Mutations in a minibinder against an Actinomycetes Mur ligase-like protein

Target, Mur ligase-like protein from Actinomycetes (possibly a single domain): MIPLSLEAVATAVGGRLCDVPDPSVLMTASAVVDSRTVEPGGLFAALPGEHTDGHAFAVKAGAVEVLAARPVGVPAVVVDDVLDALGALARTVRRR

Starting minibinder: MNNVKQDVLEVIKIVLKSLYNIIKDFAGKKNPSEEEMAEFKEDVAQHGRVLASLMRRLEAAPN

This is the structural model for those sequences.
Amino acid sequence: MIPLSLEAVATAVGGRLCDVPDPSVLMTASAVVDSRTVEPGGLFAALPGEHTDGHAFAVKAGAVEVLAARPVGVPAVVVDDVLDALGALARTVRRR
Amino acid sequence: MNNVKQDVLEVIKIVLKSLYNIIKDFAGKKNPSEEEMAEFKEDVAQHGRVLASLMRRLEAAPN
Repeated sequence: MIPLSLEAVATAVGGRLCDVPDPSVLMTASAVVDSRTVEPGGLFAALPGEHTDGHAFAVKAGAVEVLAARPVGVPAVVVDDVLDALGALARTVRRR
Repeated sequence: MNNVKQDVLEVIKIVLKSLYNIIKDFAGKKNPSEEEMAEFKEDVAQHGRVLASLMRRLEAAPN
């Protein structure tokens, strides 16, 4: 995939960065909704009902940030609706 | 053309891929523990609720 900075991800999904020390870090792997399939440089999108241990697990597995509906104690982009945001991100990633 | 229906369909595909992998992984377990069984049931239920929500969005989406 074409890399996106965490700042660019936030812009694409209409979200705000939370607990992100360096917004220039690059997302270099796909977004996933299962924390067990996170790749280094990827993003974990927390589905409604996701527990906080999934967020921390995803970062430990190499996610550069979490897409979530609330701050989650790890580097995150916070949005009003994760499913709408994931659609916007998918559109952005697929454009050439 | 960008549209809301296409966005929702792409999210459905992502969630379905995740659900497929969860089922495939669990089906490969020979002797799952009580904890593994509980995690599987919750994973399936969560994905089911999310897919139902996405289907409603797809039905409501303008073209």

All structures and outcomes here were computed, so every statement about binding is a prediction rather than a measurement.

The first variant, D43N in the binder's second helix, ranked about level with the starting design, which remained the reference. D43 had formed a salt bridge with target R36, whereas the neutral asparagine kept no steady contact. That charge pair appeared to be dispensable.

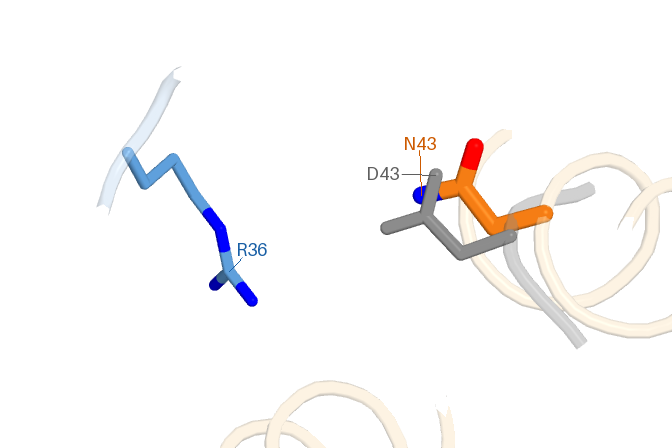
D43N beside target R36, with the old side chain in gray, the new one in orange and target residues in blue. These views use one predicted model apiece and draw its polar contacts as dashes; only those that persist from model to model count as bonds in the text.

V11I, in the first helix, brought a large predicted loss. V11 had rested against target L86, and with isoleucine the binder could no longer be placed with confidence. The mutation added only a methylene group, which suggested a tight fit with little spare room.

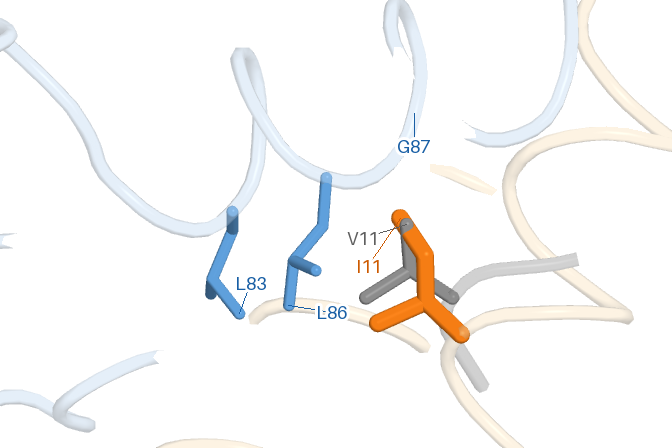
V11I with target L83, L86 and G87.

S53D, in the second helix, ranked higher and became the reference. Serine and aspartate both only grazed target L83, so the contacts did not explain the gain.

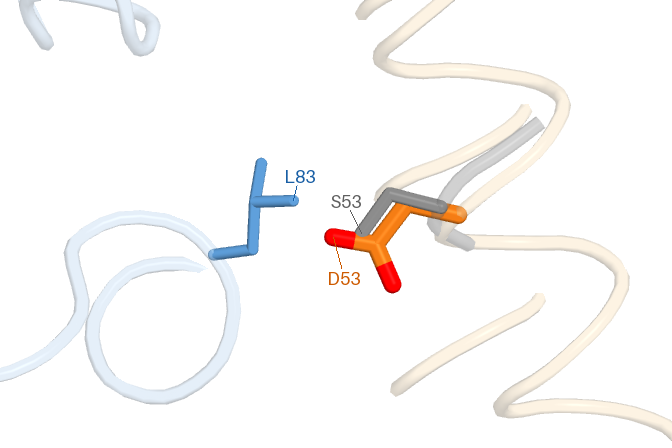
S53D next to target L83.

Q46A came out behind in the prediction. In the second helix, Q46 had lain against target L47 and hydrogen-bonded to the backbone of P48, while alanine touched only E50. Elsewhere, binder V15 reached target L47 and binder D25 paired with R36, but I14 left target L86 and D43 sat near the like-charged E50. Losing the amide's hydrogen bond probably contributed to the decline.

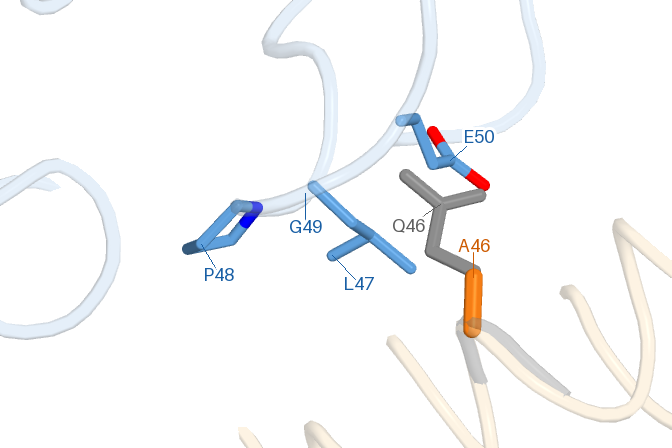
Q46A with target L47, P48, G49 and E50.

V50I, a turn further along that helix, ranked lower. Isoleucine kept the valine's contacts with target L47 and L83 and added P48, but binder H47 lost its hold on target L47. The bulkier side chain may have crowded its neighbor out.

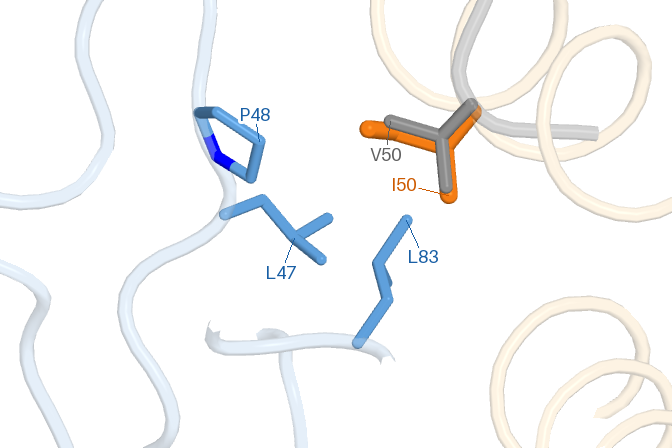
V50I among target L47, P48 and L83.

N3W, in the N-terminal loop, left the ranking essentially unchanged. Asparagine had only brushed target R91 and R95, whereas tryptophan lay across L83, D84 and G87 and hydrogen-bonded to D84. Binder N2 gained a backbone hydrogen bond to target R91 and D53 moved against L83, but binder D7 and I14 lost contact with G87 and L86, respectively. The gains and losses may have cancelled.

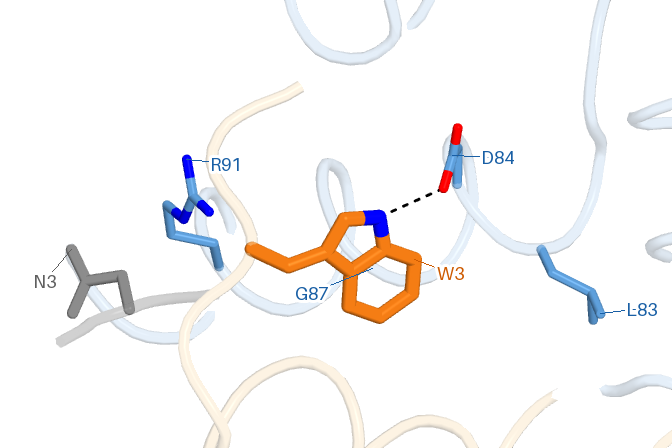
N3W with target L83, D84, G87 and R91, the old binder superposed on the new pose.

V15I produced neither a predicted gain nor a loss. This first-helix position went from skimming target V33 and L47 to sitting firmly against both, and binder E39 formed a salt bridge with R36. Meanwhile binder Q6 lost target R94 and binder H47 lost target L47, so the tighter packing seemed to be paid for elsewhere.

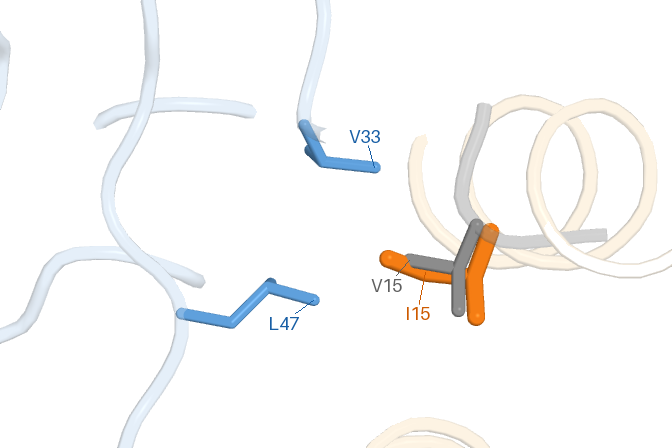
V15I beside target V33 and L47.

With H47L, in the second helix, the design ranked lower. The histidine ring had rested on target L47, but leucine made only glancing contact with it and V33, and binder I14 came away from L86. A flat ring apparently fitted here better than a more hydrophobic, branched chain.

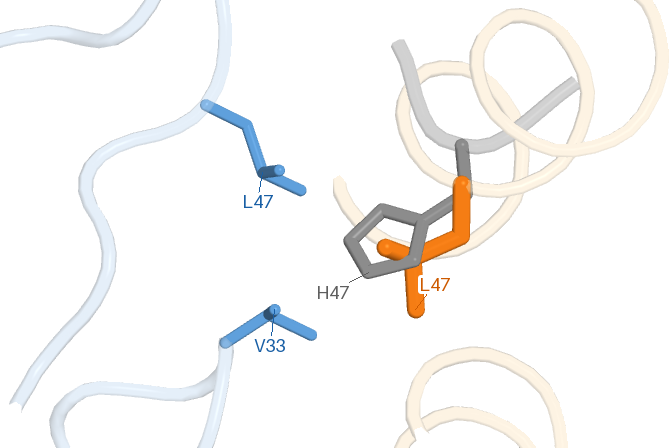
H47L with target V33 and L47.

Q46Y fell far behind in the prediction. Tyrosine kept contact with target L47 and reached H51, but gave up the hydrogen bond to the P48 backbone, as alanine had. The binder also lost its D7 salt bridge to target R94, its I14 contact with V33 and its H47 contact with L47. The large ring probably disturbed the seating of both helices.

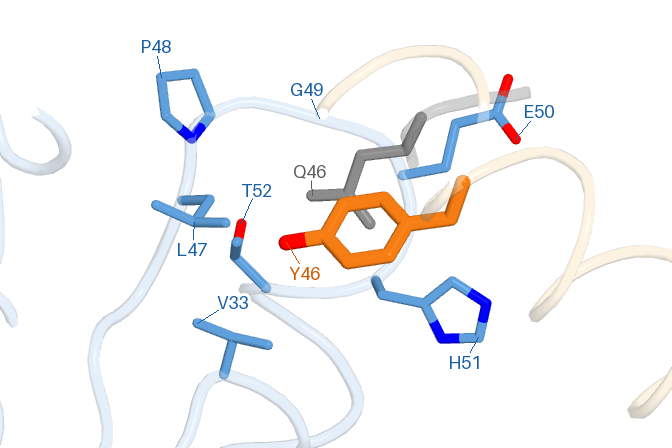
Q46Y with target V33 and the stretch from L47 to T52.

H47D also ranked far lower. Aspartate made no stable contact where histidine had covered target L47, and binder I14 and Q46 lost their contacts with target L86 and L47, respectively. A short, charged side chain is costly to shield from water beside a nonpolar surface, which could explain why it fared worse than leucine.

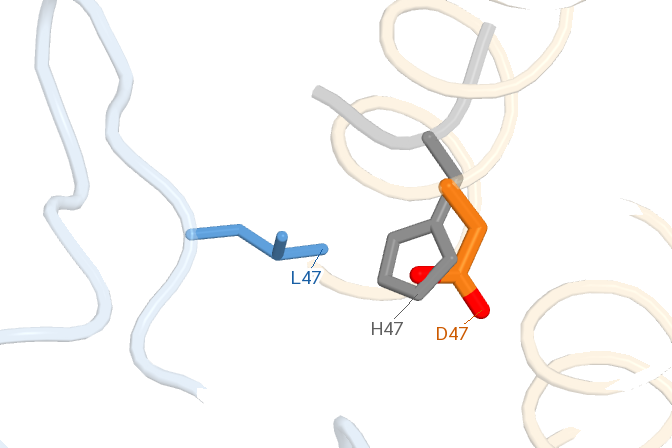
H47D next to target L47.

Q6Y, early in the first helix, came out about even with the reference. Glutamine had leaned on target R94, tyrosine hardly reached it, and binder D7 lost its salt bridge to the same arginine. Those particular contacts seemed to carry little weight.

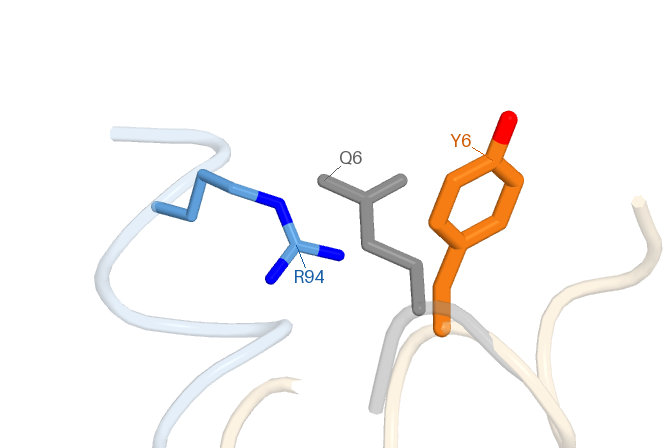
Q6Y beside target R94.

For S18T, further down the first helix, the predicted loss was large. Serine had only lightly touched target V33 and D34, while threonine pressed against both. Its extra methyl group may have crowded a close approach, and its beta branching is less comfortable in a helix.

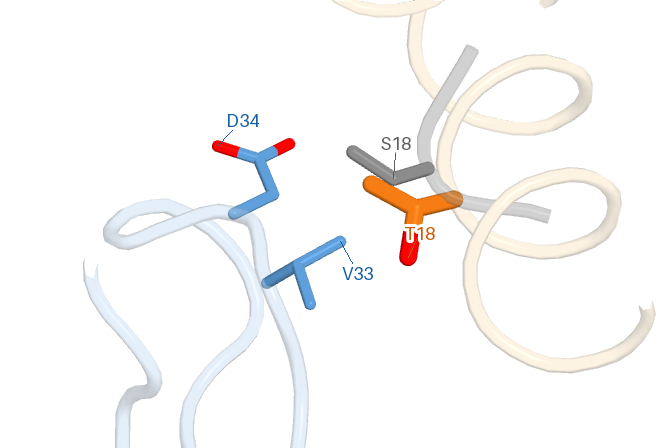
S18T with target V33 and D34.

I14L, also in the first helix, came out ahead in the prediction and replaced the reference, so that S53D/I14L was carried forward. Isoleucine had sat against target V33 and L86, whereas leucine just grazed these and A31. The salt bridge to target R36 passed from binder D43 to D25, and Q46 exchanged its contact with target L47 for a hydrogen bond to E50. The contacts gave no clear explanation, though leucine's greater helix propensity or different shape may have helped.

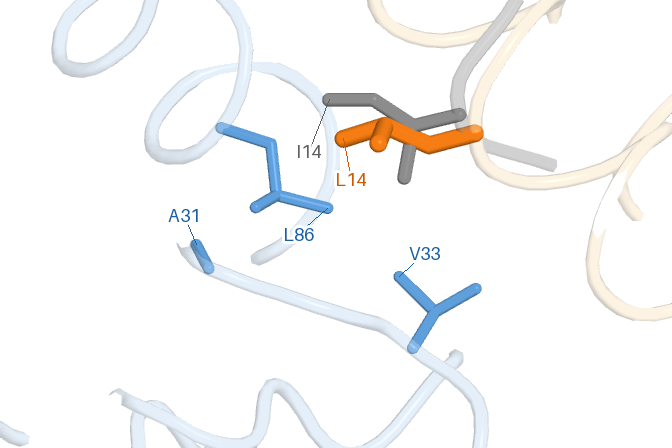
I14L with target A31, V33 and L86.

N3L gave a predicted gain and joined S53D/I14L in the reference. In place of asparagine's faint contacts with target R91 and R94, leucine settled against D84, G87 and A88. Binder M1 also came to rest on target V13, D84 and A88, while Q46 lost its hydrogen bond to E50. Leucine probably suited the shallow surface left by glycine and alanine and helped seat the N-terminus. The bulkier tryptophan had brought no benefit, although it was tried on an earlier reference.

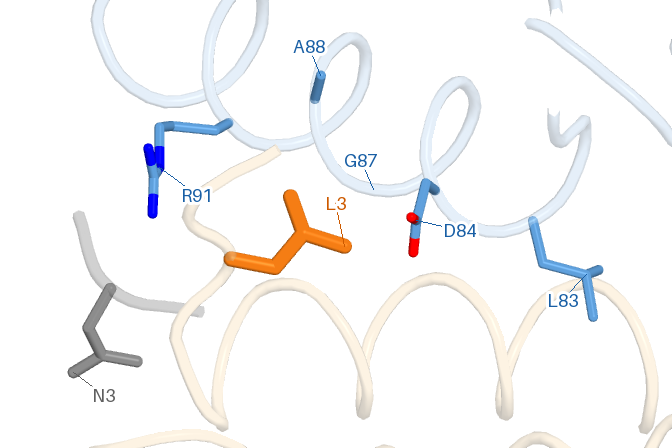
N3L with target L83, D84, G87, A88 and R91, the old binder overlaid on the new pose.

L14R ranked lower. Arginine hydrogen-bonded to the backbone of target A31 but gave up leucine's light contacts with V33 and L86. That bond presumably did not make up for placing a charge beside a nonpolar patch.

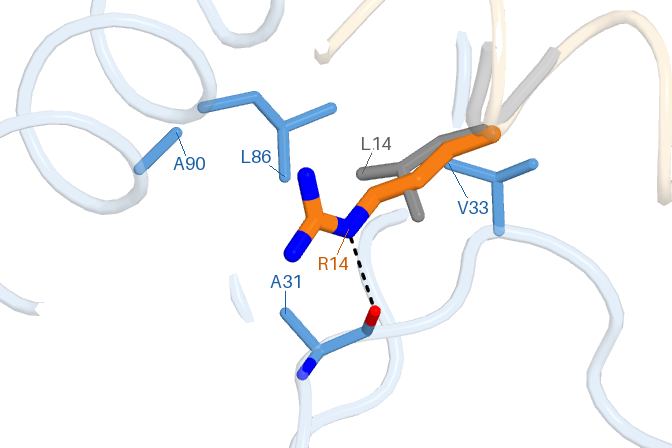
L14R with target A31, V33, L86 and A90.

V50T resulted in a predicted loss. Threonine kept the valine's contact with target L83 but not with L47, although binder S18 now met target V33 and Q46 regained L47. Since the two side chains are nearly the same shape, the likely cost was a hydroxyl group between the target's leucines.

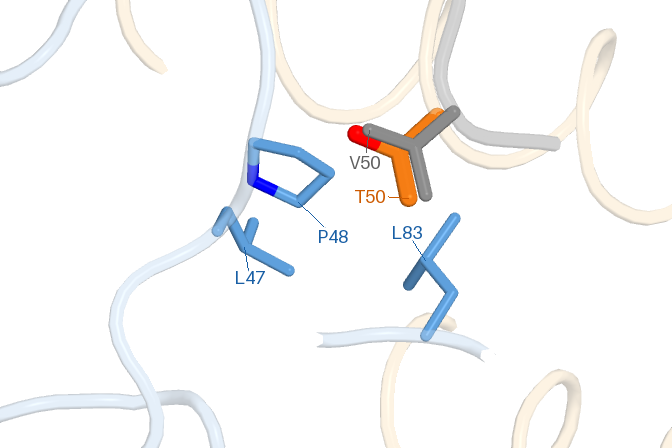
V50T among target L47, P48 and L83.

The best design overall was N3L/I14L/S53D, which ranked far higher than the starting design and had a confidently predicted interface.

Final minibinder: MNLVKQDVLEVIKLVLKSLYNIIKDFAGKKNPSEEEMAEFKEDVAQHGRVLADLMRRLEAAPN

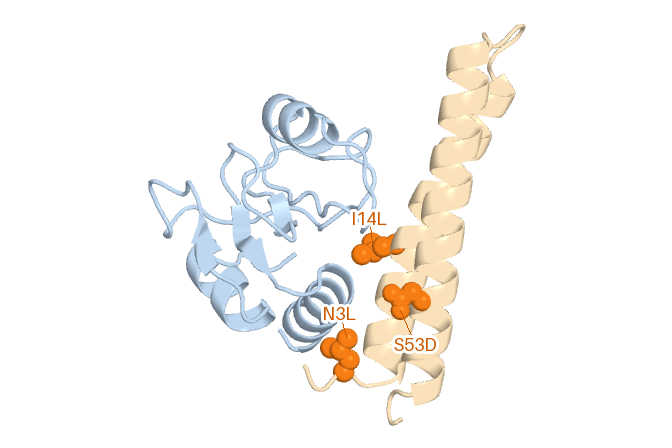
The final complex, with the target in pale blue, the binder in pale orange and the side chains that differ from the start as orange spheres.

Taken together, the predictions favored closely fitted side chains over the target's nonpolar V33, L47, L83 and L86. On the binder, this meant valine at 11 against L86, valine at 50 between L47 and L83, and histidine at 47 against target L47. Glutamine at 46 was preferred, probably for its hydrogen bond to the P48 backbone, as were a small serine at 18 and leucine at 14. Leucine at 3, accompanied by M1, extended the interface over target D84, G87 and A88. Aspartate at 53 was also favored, for reasons the contacts left open.

In the final model, binder D7 paired with target R91 and R94, E10 with R94, D25 with R36, and R57 with D81 and D84, while binder L54 lay against L83. None of these binder residues was mutated, so their individual worth remained unknown. Positions 6, 15 and 43 tolerated the mutations tried.

The predictions argued against extra bulk at 11, 18 and 50, against replacing the amide at 46 with alanine or tyrosine, and against leucine at 47. They also disfavored charge or polarity beside the nonpolar surface, as in L14R, H47D and V50T. Closer or additional contacts did not by themselves make a design rank higher.